Scientist: The target is a BFN domain-containing protein from Spirochaetota: MILNFTDVYYDKVEDVPLAVLIDDIKKCYYYPISYSIAEDLISASLGENDFDLPLKDIIRDLVTYSNAQVLSLSLIDGTDGKCSGRFLVRYHDQVKEYTMVPDQLILFSILFEIPIFVEKPSLVGLMSADSYYAQSIFDCNTLN

The starting minibinder is: SRRRRRRRRRLRSRIRRIMAFIEFAEELFRDFFPGVPPSKQEDIARRFAGGIPALLEKVDELKEELKALQ

This is the structural model for those sequences.
């Protein structure tokens, strides 16, 4: 499954921001995120330089100028029932793997303009819009 | 109050996220900076040297705000 970030919604009932991810057939999925990441994702979508991300452009330049290539961004099944983000980068003849928290992975999807890969959606806490808590979706301002 | 507990939780989460991001950025710098061409190294190094302390200063500000909410 290949997903792209499109928006941030807010679930007023559960008091939780949601990243809105869309697949190649336009089906929507929701992923709960922290407020901190939600602010960063909104700022990044508006093209604003935020104090909280002073290093994002530097990281992109660091990878680009070193002639590294981002291979993939993945949500993977983590240990102890927690989801993890996997960031794979080719550097010279090596493939380097970095692990990050999932909501940070979504931010990096925007930074590198690369979709998020998910092999097993049910194991990583990805919620289909059809199977999500209908009350919370209809009660928040997600129906713009 | 509930509002104060929520604010404290959000501040702690933001501090943790910033510290995790610094650690990750330093790991990437260590791994990829040797491959940066000499003509770009001064600019990249200067931006990292300025960016990390700026984030740490923000963390200190958030920690002081957290103390005020005790």
């Amino acid at each position: 499954m290949i997903l792209n970030f499109t928006d941030v919604y807010y679930d007023k009932v559960e008091d939780v921001p949601l990243a809105v991810l869309i697949d190649d057939i336009k089906k929507c999925y929701y992923y709960p995120i922290s407020y901190s990441i939600a602010e960063d994702l909104i700022s990044a979508s508006l093209g604003e330089n935020d104090f909280d991300l002073p290093l994002k452009d530097i990281i992109r330049d660091l990878v680009t100028y070193s002639n590294a290539q981002v291979l993939s961004l993945s949500l993977i099944d983590g240990t102890d029932g927690k989801c993890s983000g996997r960031f794979l980068v080719r550097y010279h003849d090596q493939v380097k793997e970095y692990t990050m928290v999932p909501d940070q992975l979504i931010l990096f999807s925007i930074l590198f303009e690369i979709p998020i890969f998910v092999e097993k959606p049910s194991l990583v806490g990805l919620m289909s819009a059809d199977s999500y808590y209908a009350q919370s979706i209809f009660d928040c301002n997600t129906l713009n | 109050s509930r509002r104060r507990r929520r604010r404290r939780r959000r501040l702690r989460s933001r501090i943790r996220r910033i510290m995790a991001f610094i650690e990750f950025a330093e790991e990437l710098f260590r791994d990829f900076f040797p491959g940066v061409p000499p003509s770009k190294q001064e600019d990249i190094a200067r931006r990292f040297a300025g960016g990390i302390p700026a984030l740490l200063e923000k963390v200190d500000e958030l920690k002081e705000e957290l103390k005020a909410l005790q």

Every structure and binding outcome here is computed by prediction, not measured.

Is the R17M/I44A variant a stronger binder?

Colleague: No, it's predicted to be much weaker, so the starting design remains the parent. In the binder's first helix, R17 hydrogen-bonds to target S36 and forms a salt bridge with D40. Methionine can do neither, and rests against target I37 and F51. In the second helix, alanine is too short to keep I44's packing on target D61 and Y65. Either loss could matter.

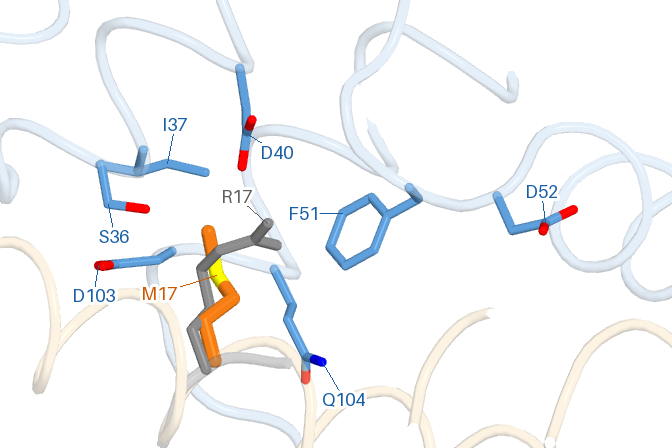
R17M near target S36, I37, D40 and F51, with the old side chain gray, the new one orange and target residues blue. In every panel, a dashed line is a polar contact in that particular model; only those that persist from model to model count as bonds in the text.

Scientist: Say we put V36N/K58R into the binder. Gain, loss, or no real change?

Colleague: A large predicted loss. V36, in the loop between the binder's helices, lies against target Y65 and S66. Asparagine trades that packing for a hydrogen bond to S66, perhaps a poor exchange for nonpolar contact. In the second helix, K58 touches target F51, while arginine finds no lasting partner.

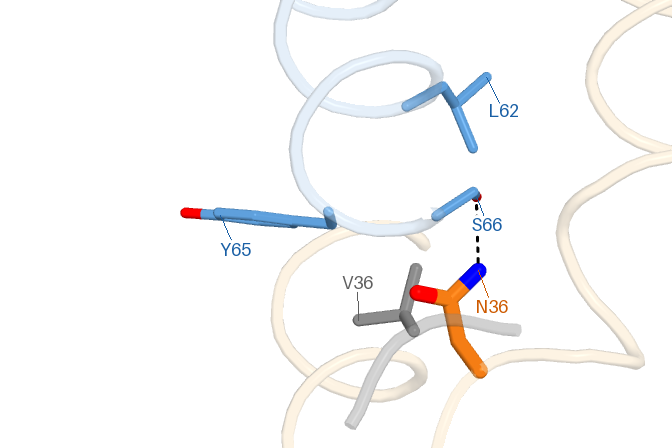
V36N beside target L62, Y65 and S66.

Scientist: Does F32N/R47Y make the association less stable?

Colleague: Yes, far less stable in the prediction. F32, late in the first helix, sits among target L62, A68, V89, Y91, K96 and Y98, a largely nonpolar pocket. R47, in the second helix, lies on target I58 and pairs with D61. The edits remove an aromatic ring and a positive charge, but the variant can't be placed reliably, so its new contacts are unknown.

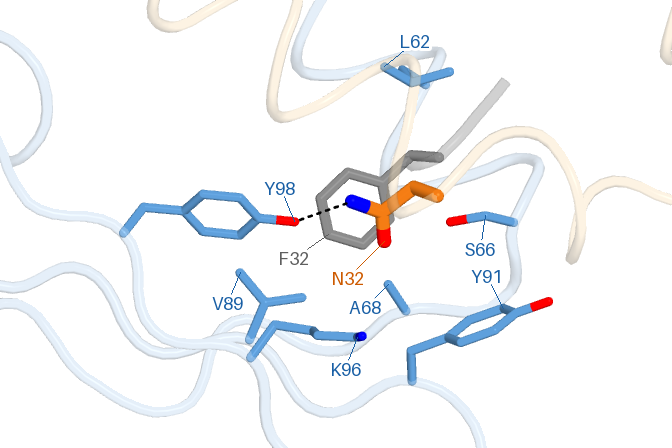
F32N with target L62, A68, V89, Y91 and Y98.

Scientist: Is binding gained or reduced with F29L/D31S?

Colleague: Neither; predicted binding hardly moves, and the parent stays. Both first-helix positions keep their jobs. Leucine covers target L62 as phenylalanine does, and serine preserves aspartate's hydrogen bond to target Y98. Neither the ring nor the charge seems essential.

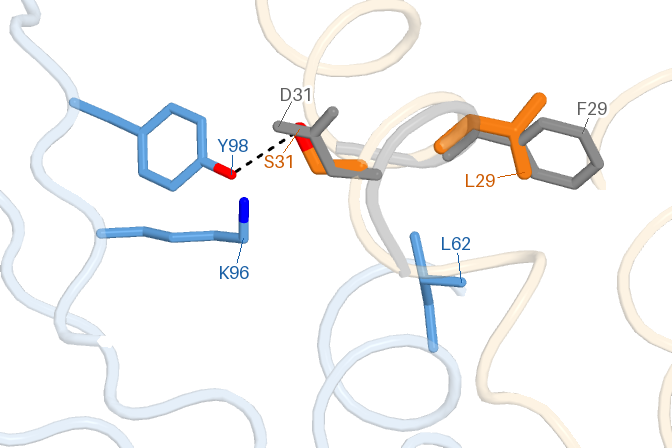
F29L and D31S near target L62, K96 and Y98.

Scientist: Tell me what F24V/F32N does to affinity.

Colleague: It lowers predicted affinity sharply. In the middle of the first helix, F24 reaches target F87, Y98, M100 and F108, and valine keeps only M100 and F108. Binder N32 touches just L62 of its pocket. Both variants carrying F32N fare badly, which suggests a small polar amide is unsuitable there, though neither tests it alone.

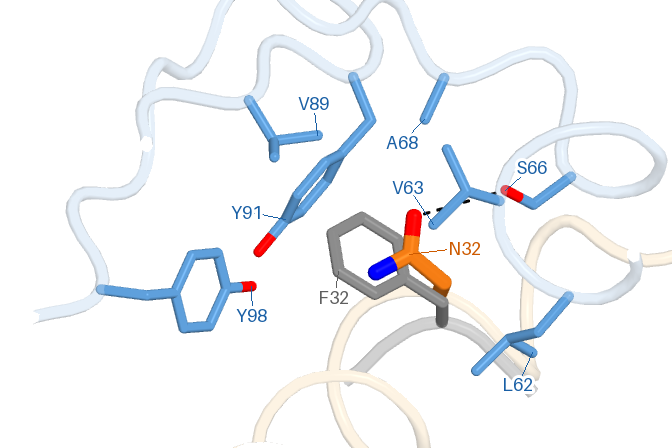
F32N with target L62, V63, V89, Y91 and Y98.

Scientist: Is binding preserved, improved, or reduced following R17E/G51E?

Colleague: Improved, by the prediction, and this becomes the parent. Binder G51, in the second helix, only grazes the target. Glutamate there hydrogen-bonds to the backbone of target L55 and packs against L55 and I58, a plausible source of the gain. Binder E17 gives up the salt bridge to target D40, touches V101 and sits near the like-charged D103. That looks unfavorable, so its contacts don't explain the improvement.

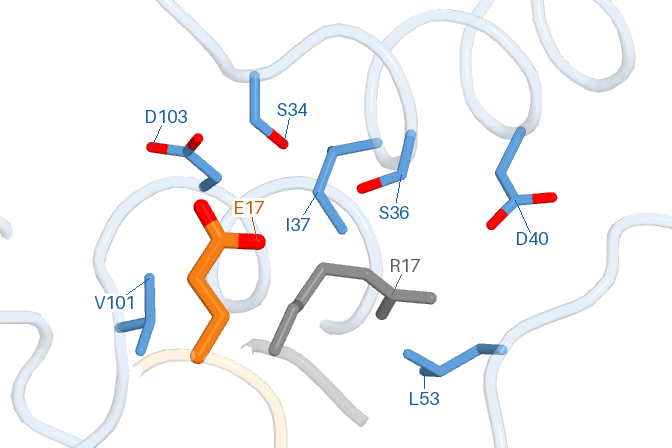
R17E near target S36, D40, V101 and D103.

Scientist: Is the F32M/E51R variant a stronger binder?

Colleague: No, it's expected to bind about as well, so the parent stands. Methionine keeps target L62, V89 and Y91 in the pocket, suggesting a flexible nonpolar chain can replace the ring. Binder R51 loses the backbone hydrogen bond but still touches target L55 and adds a salt bridge to D52, which may compensate.

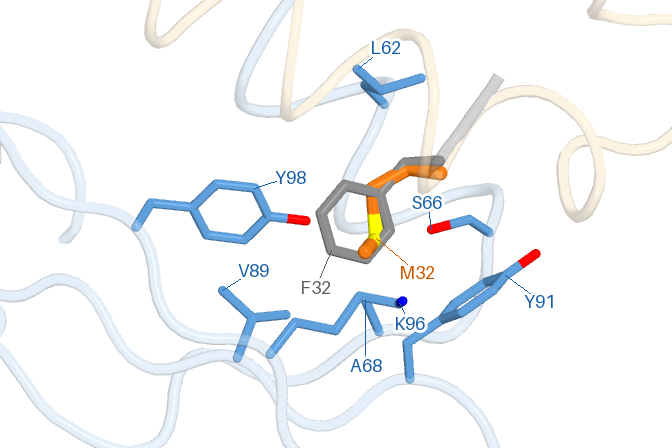
F32M among target L62, V89, Y91 and Y98.

Scientist: Suppose we make E17N/L55I. Gain, loss, or no real change?

Colleague: No real change is predicted. Asparagine removes the charge near target D103 and hydrogen-bonds to S34 and S36, yet the pair brings no benefit. In the second helix, binder L55 touches target P54 and L55; isoleucine keeps L55 and exchanges P54 for F51 and D52. Neither edit is kept.

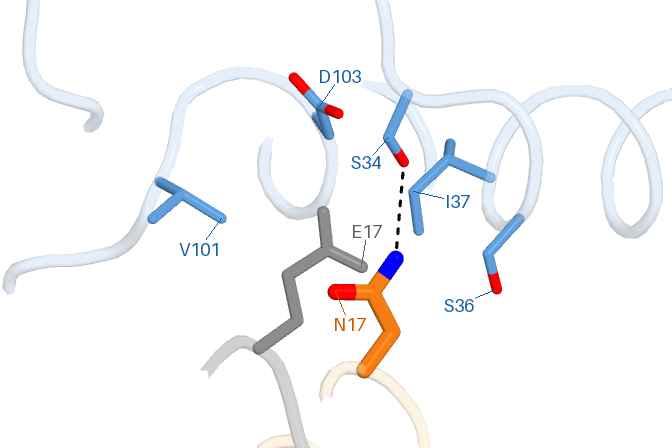
E17N beside target S34, S36 and D103.

Scientist: Does R6N/V36M make the association less stable?

Colleague: Yes, the modelled association is less stable. Near the start of the first helix, R6 loses its salt bridge to target D15. In the loop, methionine extends valine's contact with target Y65 to L62 and S66, but binder F33 loses L62. The longer chain may displace its neighbor, or the missing charge may be responsible.

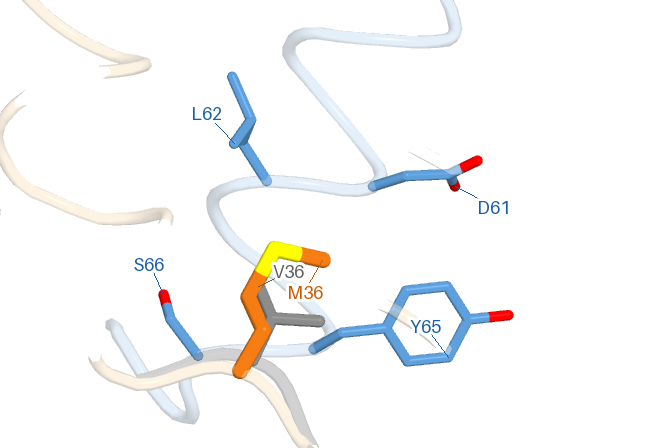
V36M against target L62, Y65 and S66.

Scientist: Is binding gained or reduced with F24V/R47K?

Colleague: Neither, according to the prediction, and the parent stays. Binder V24 retains only target F108, and K47 keeps I58 without the salt bridge to D61. New salt bridges from binder R9 to target D15 and binder R14 to target D40 may offset this. Since F24V is tolerated here, F32N looks the likelier problem in their earlier pairing.

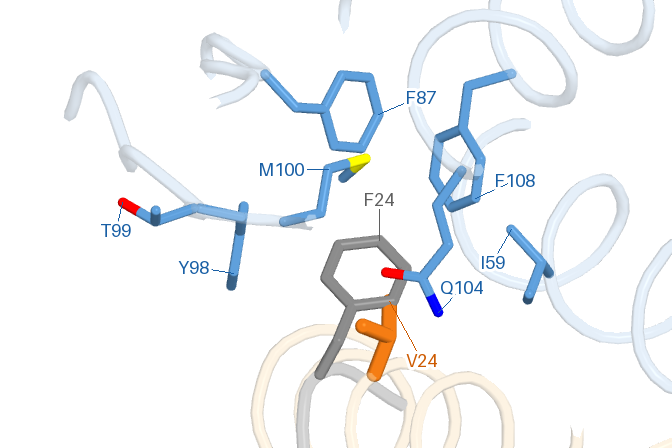
F24V near target F87, Y98, M100 and F108.

Scientist: Tell me what E51D/L55I does to affinity.

Colleague: It leaves predicted affinity about where it is. The shorter aspartate still touches target L55 and I58 but loses the backbone hydrogen bond, so that bond appears dispensable. Binder I55 covers target P54 and L55 just as leucine does. We keep the parent.

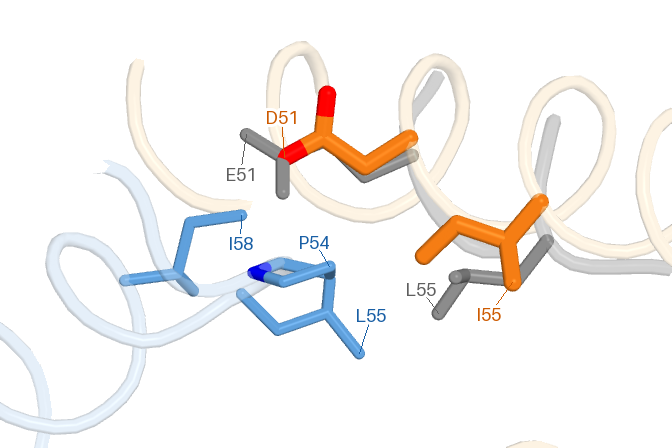
E51D and L55I beside target P54, L55 and I58.

Scientist: Is binding preserved, improved, or reduced following F32L/A54R?

Colleague: It's predicted to improve, and both edits enter the parent. Binder L32 keeps target L62, A68 and Y91, gives up V89, K96 and Y98, and picks up V63. Binder L28 also gains target L62, so leucine may let the helix settle more snugly. At position 54 in the second helix, neither alanine nor arginine holds a consistent contact in this round, but the credit can't be divided.

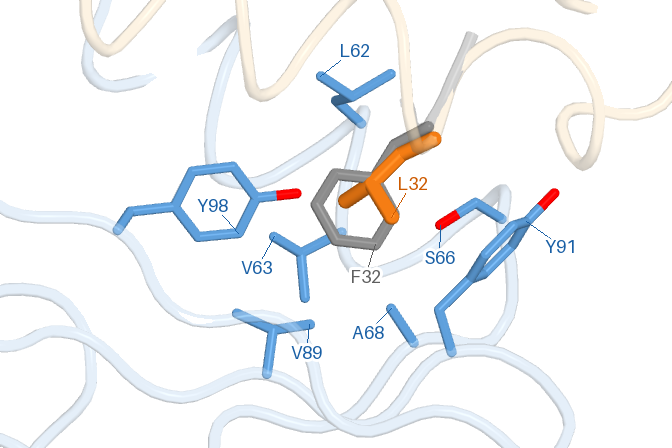
F32L among target L62, V63, A68 and Y91.

Scientist: Is the R14E/I52V variant a stronger binder?

Colleague: No, its computed binding is about the same, and we don't keep it. In the first helix, R14 hydrogen-bonds to target S36 and pairs with D52, whereas glutamate only brushes S36. Binder I52, in the second helix, skims target L55, and valine loses that touch. The contacts don't explain why reversing the charge costs so little.

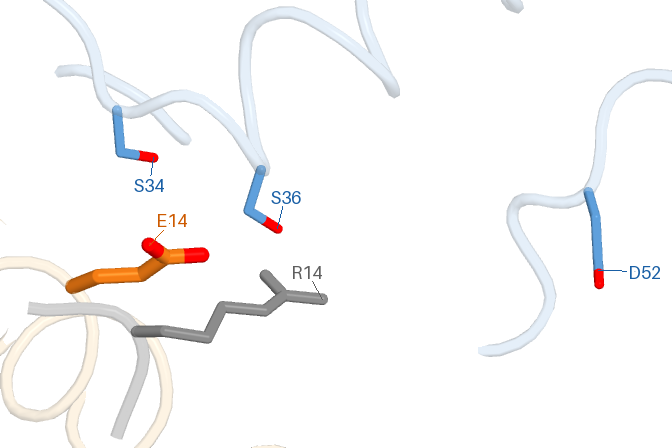
R14E near target S34, S36 and D52.

Scientist: Say we introduce L28Y/K40M. Gain, loss, or no real change?

Colleague: No real change in the prediction, so the parent holds. First-helix L28 lies among target I59, L62 and Y98. Tyrosine keeps these, reaches F87 and hydrogen-bonds to the I59 backbone, but binder V36, I44 and L55 each lose contact, perhaps cancelling the gain. At the start of the second helix, M40 rests on target Y65 as lysine does.

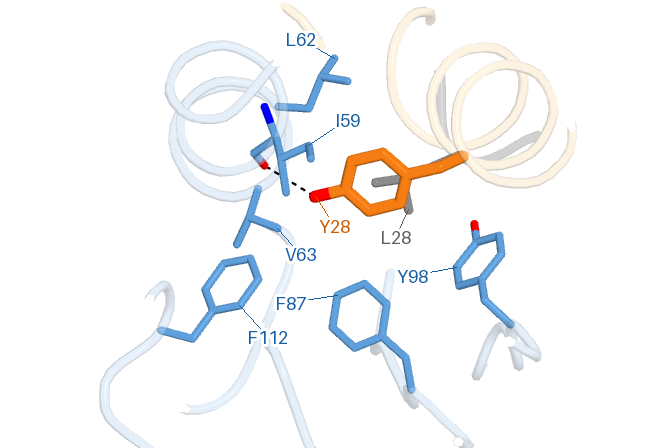
L28Y among target I59, L62, F87 and Y98.

Scientist: Does F21L/P34T make the association less stable?

Colleague: No, predicted stability is similar, and the parent is unchanged. First-helix F21 spreads over target L53, P54, L55, I59, Q104 and F108. Leucine keeps L53, L55 and F108 and adds K56, while binder A25 picks up I59. A smaller hydrophobe seems sufficient. At the helix's end, binder position 34 only grazes target Y91 with either residue.

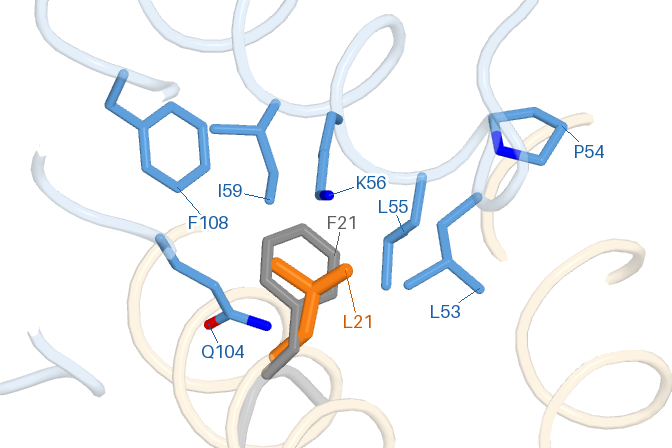
F21L near target L53, L55, K56, I59 and F108.

Scientist: Is binding gained or reduced with R14L/L28Y?

Colleague: Neither; it's computed to be about level, so again the parent stays. Binder L14 gives up the polar links to target S36 and D52, another hint that arginine is optional there. Binder Y28 repeats its reach to target F87 and the I59 backbone, with the same losses elsewhere. More contact at one position needn't improve the whole interface.

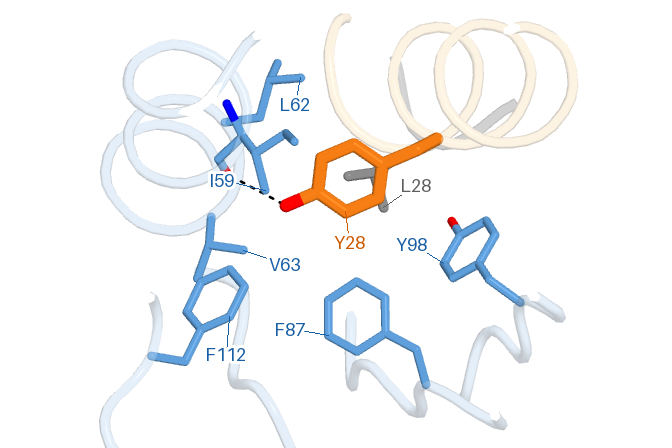
L28Y with target I59, L62, F87 and Y98.

Scientist: Tell me what F21I/I44L does to affinity.

Colleague: It raises predicted affinity, giving a new parent. Binder I21 keeps a compact patch of target L55, Q104 and F108, while neighboring A25 gains I59 and E17 gains I37. Binder L44 leaves target D61 and Y65, keeps L62 and adds I58, giving it wholly nonpolar partners. Better hydrophobic fit is a reasonable inference, though either edit could supply it.

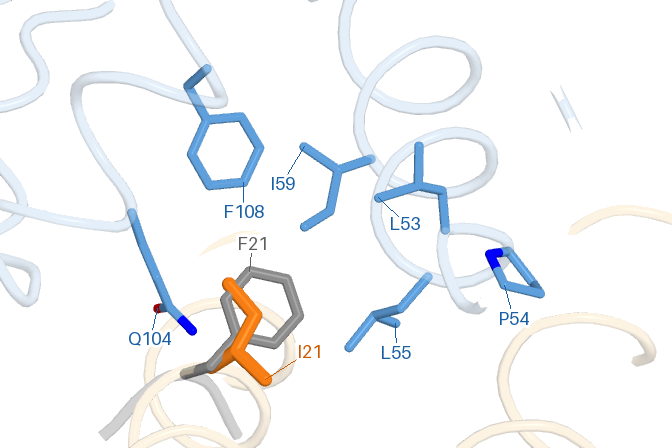
F21I near target L55, I59, Q104 and F108.

Scientist: Is binding preserved, improved, or reduced following K40M/E51F?

Colleague: Reduced, in the prediction, so both are dropped. Binder M40 still lies on target Y65, and F51 touches the same P54, L55 and I58 as glutamate. However, binder I21 and A25 lose target L55, and F24 loses I59. K40M is tolerated alongside L28Y, so I suspect the rigid ring disturbs the neighboring packing.

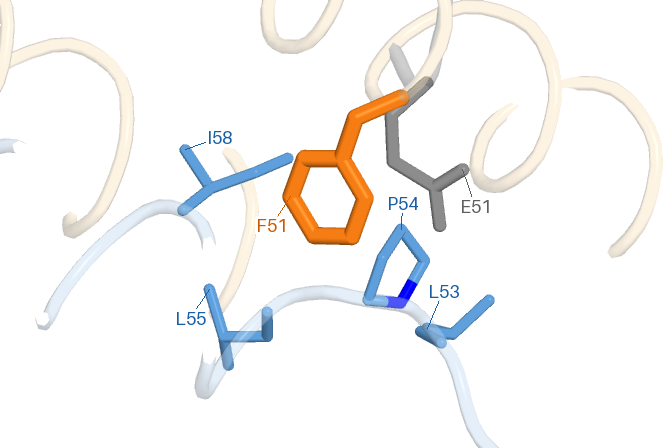
E51F against target P54, L55 and I58.

Scientist: Is the V36Y/K40I variant a stronger binder?

Colleague: No, it's predicted to be far weaker. Binder Y36 keeps target Y65 and S66 and adds packing and a backbone hydrogen bond to L62, while I40 keeps lysine's contact with Y65. Farther away, binder I21 shifts off target L55 and Q104, and R14 loses its bridge to D40. Bulk in the loop may shift the binder, but the local contacts don't explain so large a loss.

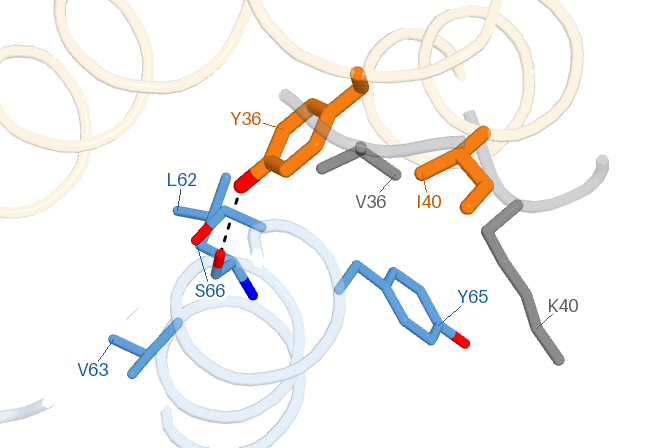
V36Y and K40I near target L62, Y65 and S66.

Scientist: Which design comes out best overall?

Colleague: The parent carrying R17E/F21I/F32L/I44L/G51E/A54R. It has a confidently modelled interface and is predicted to bind far better than the start: SRRRRRRRRRLRSRIREIMAIIEFAEELFRDLFPGVPPSKQEDLARRFAGEIPRLLEKVDELKEELKALQ

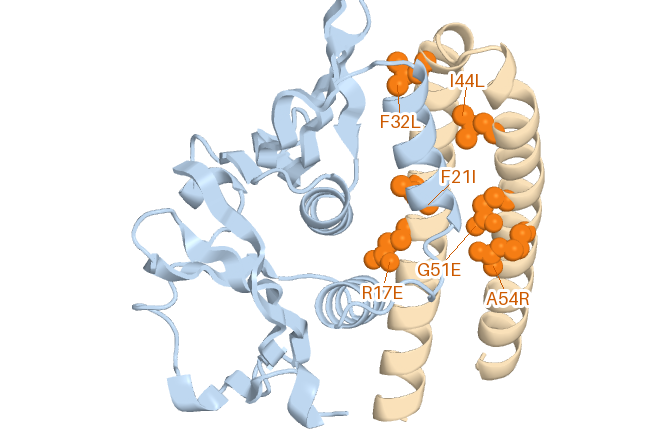
The final complex, with the target pale blue, the binder pale orange and side chains that differ from the start as orange spheres.

Scientist: So what does this target want from a binder?

Colleague: The predictions favor well-fitted hydrophobic side chains along the target helix bearing L55, I58, I59 and L62, and the strands beside it. Binder positions 21, 24, 25, 28, 29, 32, 33, 44 and 48 carry that surface. Bigger isn't necessarily better: the best design has isoleucine at 21 and leucine at 32 and 44. Valine is favored at 36, against target Y65 and S66, since every variant replacing it fares worse.

The polar rim is more forgiving. Binder 51 accepts either charge, 17 takes glutamate or asparagine, and 14 tolerates varied residues. In the best model, binder R6, R47 and R54 pair with target D15, D61 and D52, respectively.

The predictions argue against asparagine at 32 and, more tentatively, a ring at 51, alanine at 44, methionine at 17 and removing the charge at 6. All these edits come in pairs, so each single-position lesson remains an inference.